# Redesigning a nanobody against an acyl carrier protein

The target, acyl carrier protein from Reyranella: MSIKVTEQGVREIIAGVVERVCTDDLQASEDFYDFGFDSLDHAQILMRIEEVFGVLIAEDDLDDCRSIEAIIEYAARPVGQAC

The starting nanobody: QVQLQESGGGLVQAGGSLRLSCAASGGTSGIVVMAWFRQAPGKAREFAAGILLYGGQTDYEDSVKGRFTISRDNAKNTMYLQMNSLKPEDTAVYYCAAQLKRRGPPMNLPEDYDYWGKGTQVTVSS

The predicted pose of the binder on its target:
Amino acid sequence: MSIKVTEQGVREIIAGVVERVCTDDLQASEDFYDFGFDSLDHAQILMRIEEVFGVLIAEDDLDDCRSIEAIIEYAARPVGQAC
Amino acid sequence: QVQLQESGGGLVQAGGSLRLSCAASGGTSGIVVMAWFRQAPGKAREFAAGILLYGGQTDYEDSVKGRFTISRDNAKNTMYLQMNSLKPEDTAVYYCAAQLKRRGPPMNLPEDYDYWGKGTQVTVSS
Repeated sequence: MSIKVTEQGVREIIAGVVERVCTDDLQASEDFYDFGFDSLDHAQILMRIEEVFGVLIAEDDLDDCRSIEAIIEYAARPVGQAC
Repeated sequence: QVQLQESGGGLVQAGGSLRLSCAASGGTSGIVVMAWFRQAPGKAREFAAGILLYGGQTDYEDSVKGRFTISRDNAKNTMYLQMNSLKPEDTAVYYCAAQLKRRGPPMNLPEDYDYWGKGTQVTVSS
């Protein structure tokens, strides 16, 4: 079976990374920085996404991955293919 | 270090049920996958069931699909394997295993697991 990045999985990761704030109201399309996360939060979330799901997020693509939906869409791209 | 402790094994008649438990302790927040493997006498250790701890995706070996159910409680420190409709060929030592980060698409490769329990014997009599 191939593991997929799911909204539920991403939400569970975010809750574990950013324990200092309640994230129940974070919408899937909402930009992390608009919600109030800082750049450390963002980096830690993406690092954990890579560890949990086995996805690679290139440093140049970090600004493309600023919401739950964006992470899911990024992970759906074919593996091993840069832009 | 993660430590894994299995329980719930035993002797049961064919058609019966058992529920195995795996209690995890130590640095458990880093675990991404937990799984059950089993080893019958004279055979290689084989995957039975696995669960991704983020989002709840599961996988099962074909021979146990529909009979075994892997789950995790809300506390996330204990994983369960509900085994129904047990058959003599399910007789094996059952091992709990944990993976700290994904190494590829499948869950069923024993070499991808970082920590292992000591095992619990399940014996299904005819």

The site combines the target's N-terminal segment (Met1 to Lys4), helical residues including Glu12, Ile13, Arg48 and Glu51 to Phe53, and the loop at Gly54. Nanobody loop CDR1 meets target Val52, CDR2 reaches both helices and the N-terminus, and CDR3 lies along target Glu51 to Gly54, Ser2 and Ile3.

All structures and effects on binding here are a prediction model's plausible guesses, not measurements. Each round alters the template, meaning the best design so far. Numbering is sequential and follows no antibody scheme, and residues below belong to the nanobody unless marked as the target's.

## What happens with leucine in place of Val32, asparagine in place of Gly55 and tryptophan in place of Arg102?

The variant comes out far behind in the prediction, with no reliable placement. In the template, Val32 rests on target Val52, Gly55's backbone hydrogen-bonds to target Glu12, and Arg102 pairs backbones with target Glu51. All three replacements add bulk, which may crowd these contacts.

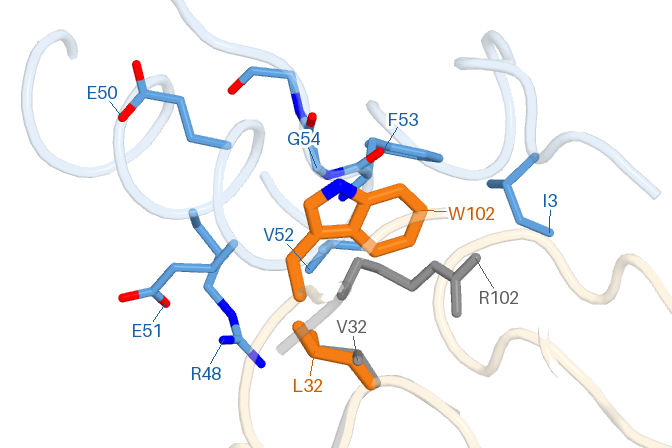
Trp102 and Leu32 (orange) overlaid on the template's pose, with old side chains in gray and target residues, including Glu51 to Gly54, in blue. The close-ups each come from a single predicted structure, whose polar contacts are dashed; a bond that most other predictions lack is treated as absent in the text.

## What about isoleucine in place of Val32 and asparagine in place of Gly55?

This pair is predicted to impair binding severely, leaving the pose uncertain. Isoleucine adds just one carbon beside target Val52. Asparagine seems the likelier culprit, since glycine's lack of a side chain may let CDR2 approach target Glu12, but neither replacement is isolated.

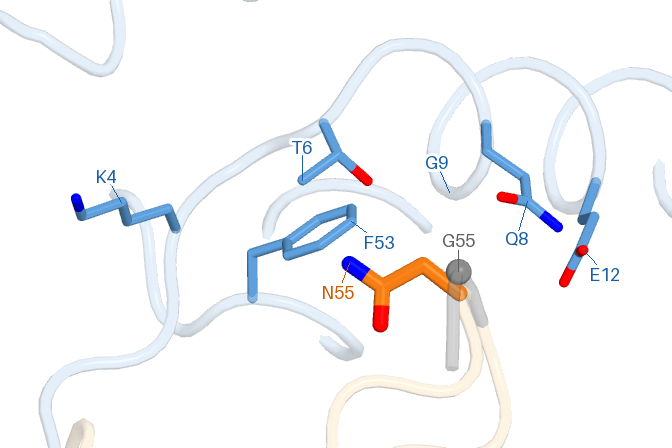
Asparagine in place of Gly55, overlaid on the template's pose near target Gly9 and Glu12.

## How do tryptophan in place of Ser29, phenylalanine in place of Leu52, alanine in place of Gly55 and leucine in place of Pro106 fare?

By the model, this variant is far less likely to bind, and no dependable pose emerges. Ser29 and Pro106 only graze the target, whereas Leu52 nestles against target Ile3 and Phe53. A ring there, or even a methyl group at position 55, may not fit.

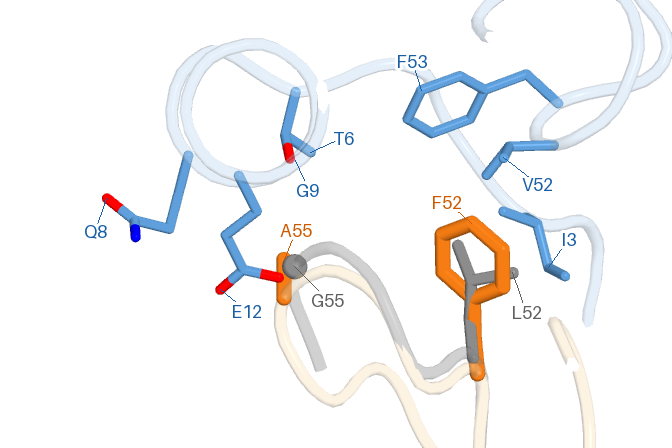
The Phe52 and Ala55 replacements with target Ile3, Glu12 and Phe53.

## What follows from phenylalanine in place of Leu52, threonine in place of Leu53 and methionine in place of Tyr54?

These CDR2 replacements are predicted to destabilize the complex greatly. Tyr54 lies against target Glu12, Ile13 and Val52 and hydrogen-bonds to target Arg48. Methionine offers neither its ring nor its hydroxyl, a plausible loss, though the variant has no trustworthy pose to inspect.

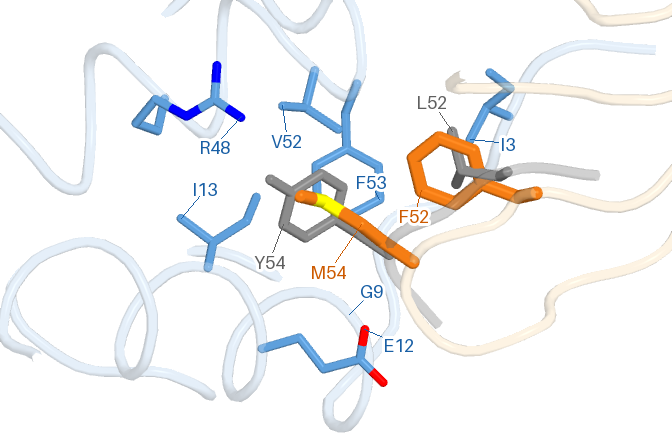
The Met54 and Phe52 replacements with target Ile13, Arg48, Val52 and Phe53.

## What do asparagine in place of Gly30 and histidine in place of Gly55 do?

The result is far inferior by the score, and its position on the target is unresolved. Gly30, in CDR1, merely brushes target Arg48, so suspicion falls more on the histidine ring, placed where the backbone meets target Glu12.

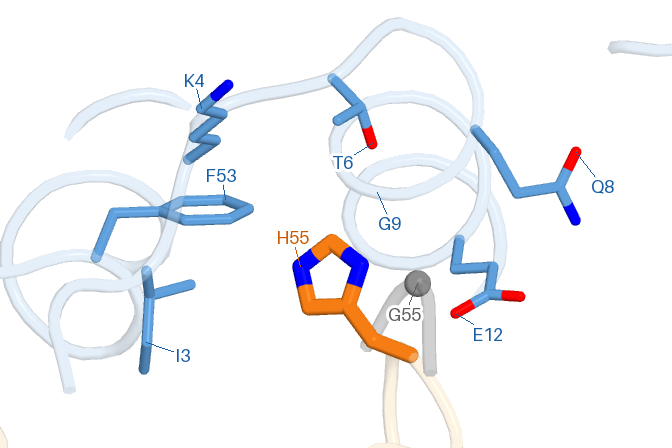
Histidine in place of Gly55, with target Gln8, Gly9 and Glu12.

## What happens with arginine in place of Gly30, methionine in place of Asp59 and glutamine in place of Arg102?

The trio is predicted to improve binding and enters the template. Arg30 forms a salt bridge with target Glu51, despite sitting near the like charge of target Arg48. Gln102 keeps the backbone pairing with target Glu51 and adds a hydrogen bond to the backbone of target Val52. Met59, like the aspartate, leans on target Met1. The new polar links may explain the gain, but their shares are unknown.

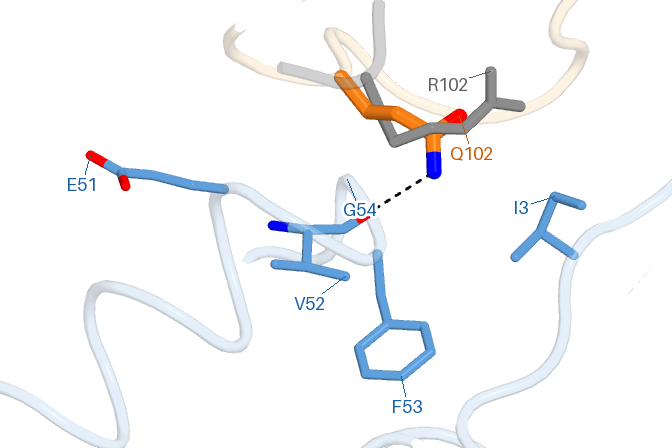
Glutamine in place of Arg102, with target Glu51, Val52 and Phe53.

## What about leucine in place of Val32, tyrosine in place of Gly55, threonine in place of Gly104 and serine in place of Pro106?

Binding is predicted to suffer badly, and the model cannot settle on a pose. The residues facing target Val52 and Glu12 grow larger again. Gly104 and Pro106 hardly reach the target, but replacing them could reshape CDR3.

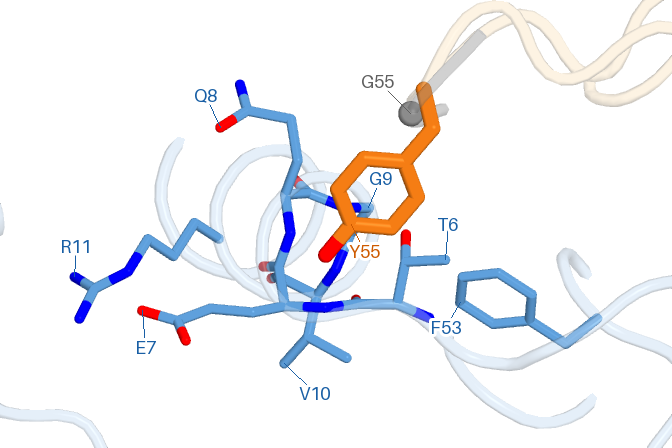
Tyrosine in place of Gly55, overlaid on the template's pose near target Thr6 to Arg11.

## How do arginine in place of Leu53 and aspartate in place of Gly104 fare?

They fall far behind in the prediction, without a credible placement. Leu53 only skims target Glu12, as Gly104 does target Gly54, so the contacts do not explain the drop. Altered loop shape is one possibility.

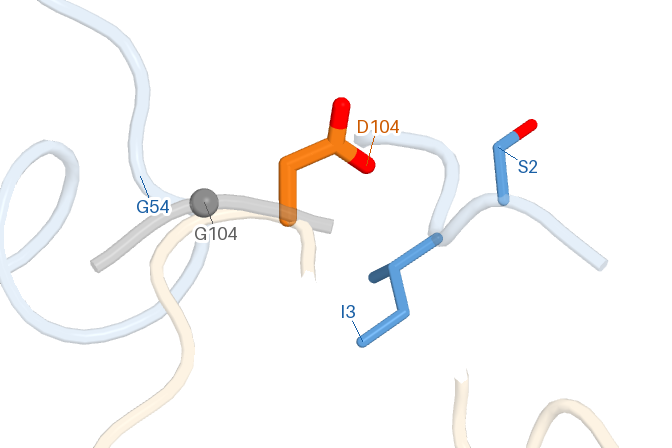
Aspartate in place of Gly104, with target Ser2, Ile3 and Gly54.

## What do glutamate in place of Pro106 and phenylalanine in place of Asn108 do?

They are predicted to stabilize the complex, and both carry forward. Phe108 settles against target Met1, a greasy side chain that suits an aromatic ring and that asparagine scarcely reaches. Glu106 stays peripheral. Pro105 gains a backbone hydrogen bond with target Ile3, perhaps because removing the neighboring proline frees CDR3, while Gln102 loses its bond to target Val52.

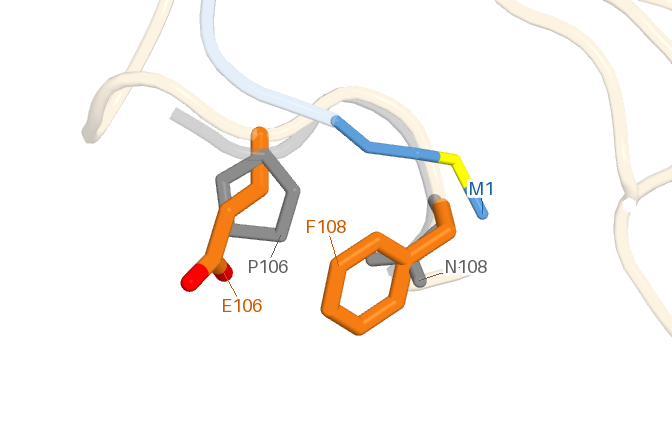
The Glu106 and Phe108 replacements with target Met1.

## What follows from lysine in place of Arg30 and valine in place of Tyr54?

The model rates this variant much less likely to bind. Lysine keeps the charge but loses the salt bridge to target Glu51 and finds no lasting contact. Valine still touches target Glu12, Ile13 and Val52, plus target Gly9, but cannot hydrogen-bond to target Arg48. Both longer side chains may matter for their polar reach.

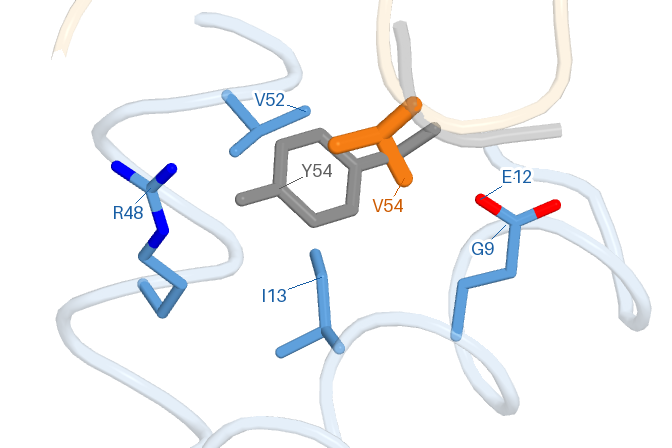
Valine in place of Tyr54, with target Glu12, Ile13, Arg48 and Val52.

## What happens with aspartate in place of Met59, proline in place of Gln102, phenylalanine in place of Glu106 and asparagine in place of Phe108?

This combination is inferior by the score. Proline, which has no backbone NH, loses the pairing with target Glu51, and Asn108 lets go of target Met1. Leu52, Gln57 and Lys101 also shed contacts. Phe106 now meets target Met1 and Ser2, and Asp59 bonds to the backbone of target Met1, apparently without making up the difference.

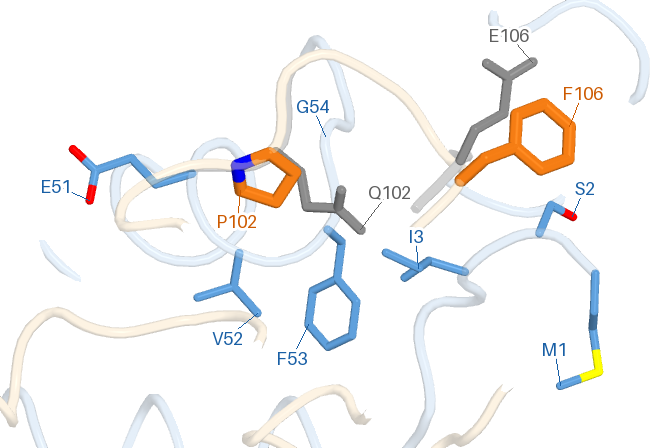
The Pro102 and Phe106 replacements with target Met1, Ser2, Glu51 and Val52.

## What about isoleucine in place of Thr58, aspartate in place of Met59, arginine in place of Pro105 and alanine in place of Met107?

This design comes out ahead in the prediction and becomes the template. Arg105 keeps the backbone pairing with target Ile3, while its long side chain lies over target Gly54 and Val55 and bonds to the backbone of target Ala75. Ala107 trades contact with target Ile3 for a backbone pairing with target Met1.

Asp59 and Gln57 now bond to the backbone of target Ser2, and Val33 and Gln57 close around target Met1, which Ile58 only brushes. The smaller residue at 107 may make room for the target's N-terminus, though the four replacements share the credit.

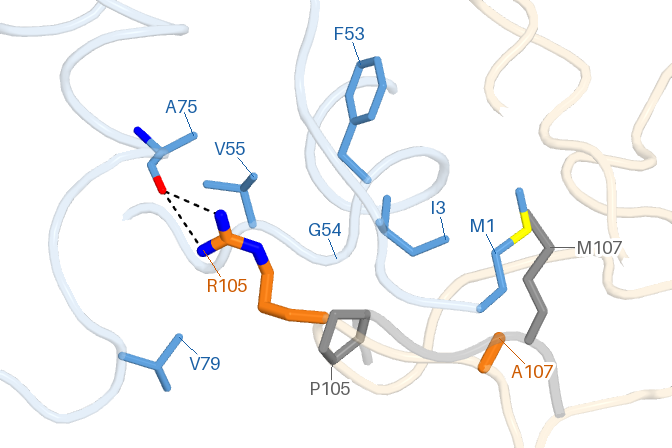
The Arg105 and Ala107 replacements with target Met1, Ile3, Val55 and Ala75.

## How do tyrosine in place of Val33, valine in place of Leu52, serine in place of Asp59 and alanine in place of Gly104 fare?

They are predicted to destabilize the complex severely. The shorter valine at 52 no longer reaches target Phe53, and Ser59 lacks the bond to target Ser2. Tyr33 meets target Ile3 instead of target Met1, which Phe47 and Gln57 also release. The hold on the target's N-terminus appears to loosen.

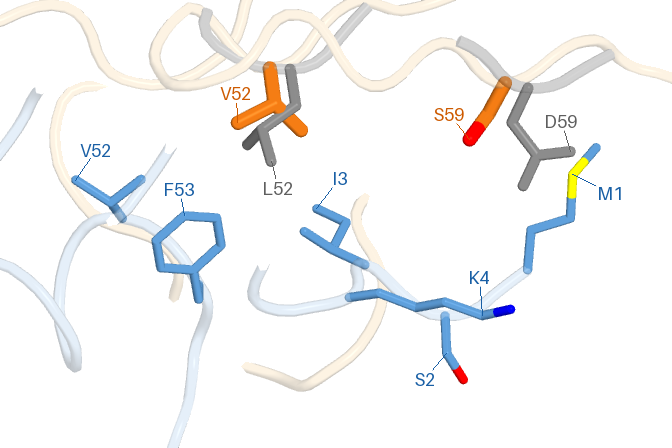
The nanobody's Val52 and Ser59 replacements with target Met1, Ser2, Ile3 and Phe53.

## What follows from tyrosine in place of Ile51, asparagine in place of Gly55, leucine in place of Arg105 and glutamine in place of Ala107?

By the score, the variant is far inferior, and it has no convincing pose. Leucine's side chain cannot bond to target Ala75, glutamine may crowd target Met1, and the glycine beside target Glu12 is gone again. Any of these could contribute, as could a ring at the peripheral position 51.

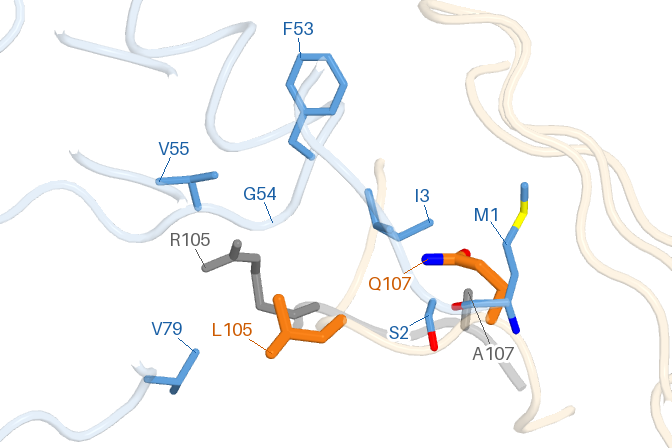
The Leu105 and Gln107 replacements, overlaid on the template's pose near target Met1, Ile3 and Val55.

## What do phenylalanine in place of Asp59 and alanine in place of Glu106 do?

Together they are predicted to impair binding. Phe59 spreads across target Met1 to Ile3, but the bonds from positions 57 and 59 to target Ser2 vanish, and Val33 and Gln57 leave target Met1. Ala106 remains marginal. Although Arg105 gains a bond to target Ile3, the polar network around Asp59 seems worth more than broader packing.

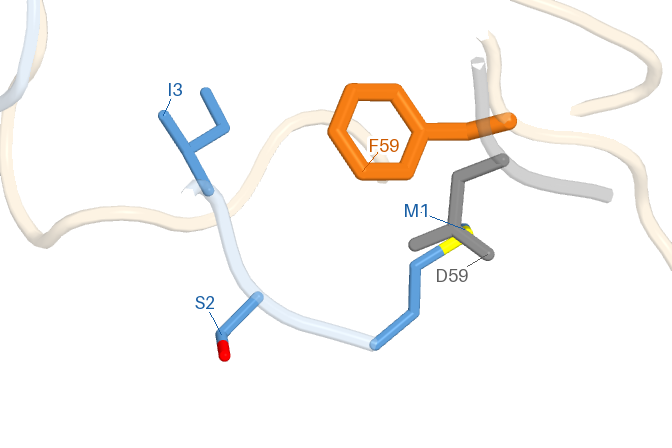
Phenylalanine in place of Asp59, with target Met1, Ser2 and Ile3.

## What happens with valine in place of Ile51, lysine in place of Leu53 and threonine in place of Phe108?

The prediction puts this round far behind the template. Thr108 keeps contact with target Met1 but not target Ser2, and Val33 and Gln57 lose packing, suggesting that the ring helps seat the target's N-terminus. Yet CDR3 gains hydrogen bonds and positions 51 and 53 stay peripheral, so contacts only partly explain so large a drop.

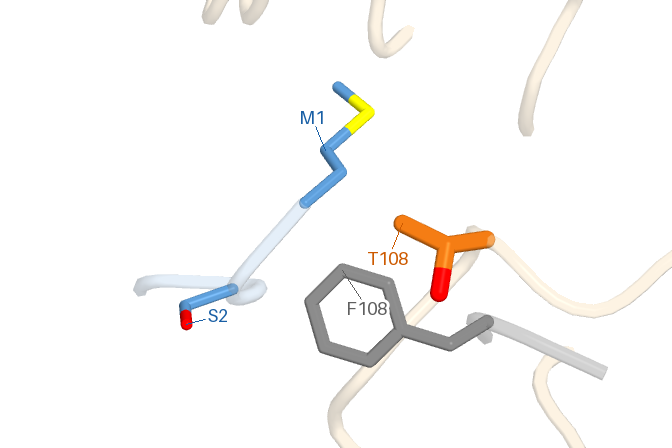
Threonine in place of Phe108, with target Met1 and Ser2.

## What about asparagine in place of Gly55 and tryptophan in place of Gly104?

Binding becomes far less likely, by the model, and no clear pose emerges. In the template, Gly55 bonds to target Glu12 and Gly104 skims target Phe53 and Gly54. Glycine allows backbone turns that other residues resist, so either loop may be distorted.

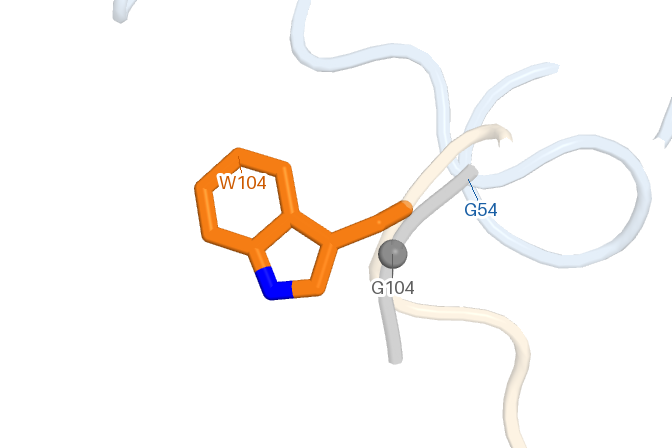
Tryptophan in place of Gly104, with target Gly54.

## How do arginine in place of Tyr54, leucine in place of Lys101 and arginine in place of Glu106 fare?

They are predicted to impair binding sharply, leaving the placement in doubt. Arginine removes the ring from target Ile13 and Val52 and may repel target Arg48. Leucine takes a positive charge away from beside target Glu51, while the charge reversal at 106 involves little direct contact.

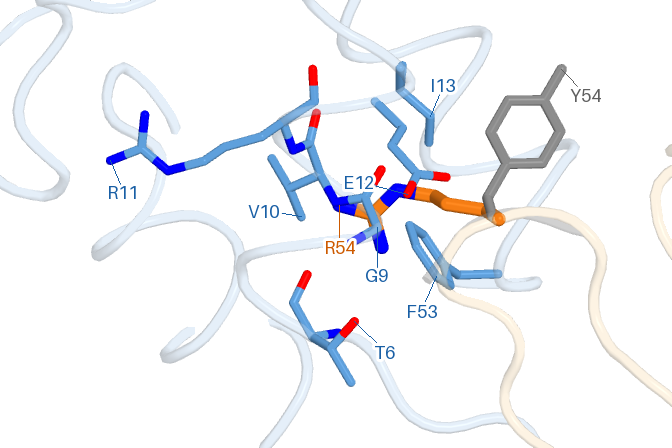
Arginine in place of Tyr54, overlaid on the template's pose near target Gly9, Glu12 and Ile13.

## The final design and what this target favors

The best design is the template formed when Ile58, Asp59, Arg105 and Ala107 arrive together: QVQLQESGGGLVQAGGSLRLSCAASGGTSRIVVMAWFRQAPGKAREFAAGILLYGGQIDYEDSVKGRFTISRDNAKNTMYLQMNSLKPEDTAVYYCAAQLKQRGREAFLPEDYDYWGKGTQVTVSS

It comes out far ahead of the start in the prediction, with a confidently modelled interface. It carries Arg30, Ile58, Gln102, Arg105, Glu106, Ala107 and Phe108, while position 59 is back to its original aspartate.

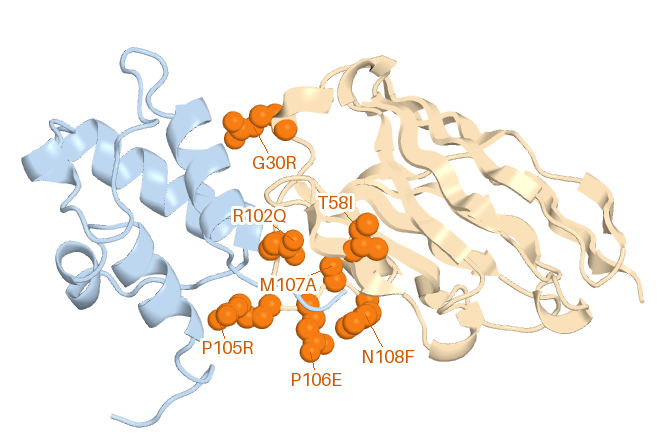
The final complex, with the target pale blue, the nanobody pale orange and side chains that differ from the start as orange spheres.

At the target's helices, the predictions favor a hydrophobic core of Val32, Leu52 and Tyr54, edged with polar links: Tyr54 to target Arg48, Gly55's backbone to target Glu12, and both Arg30 and the backbone of Gln102 to target Glu51.

At the target's N-terminus, they favor hydrogen bonds to the exposed backbone, made by polar Gln57 and Asp59 and by the main chain at 105 and 107. The preferred CDR3 has a long polar side chain at 105, a small one at 107 and an aromatic ring at 108 against target Met1.

The predictions disfavor every variant that replaces Gly55 or Gly104 or alters Val32, Leu52, Leu53 or Tyr54, as well as those with proline at 102 or phenylalanine at 59. Because replacements always come in groups, each of these preferences remains an inference.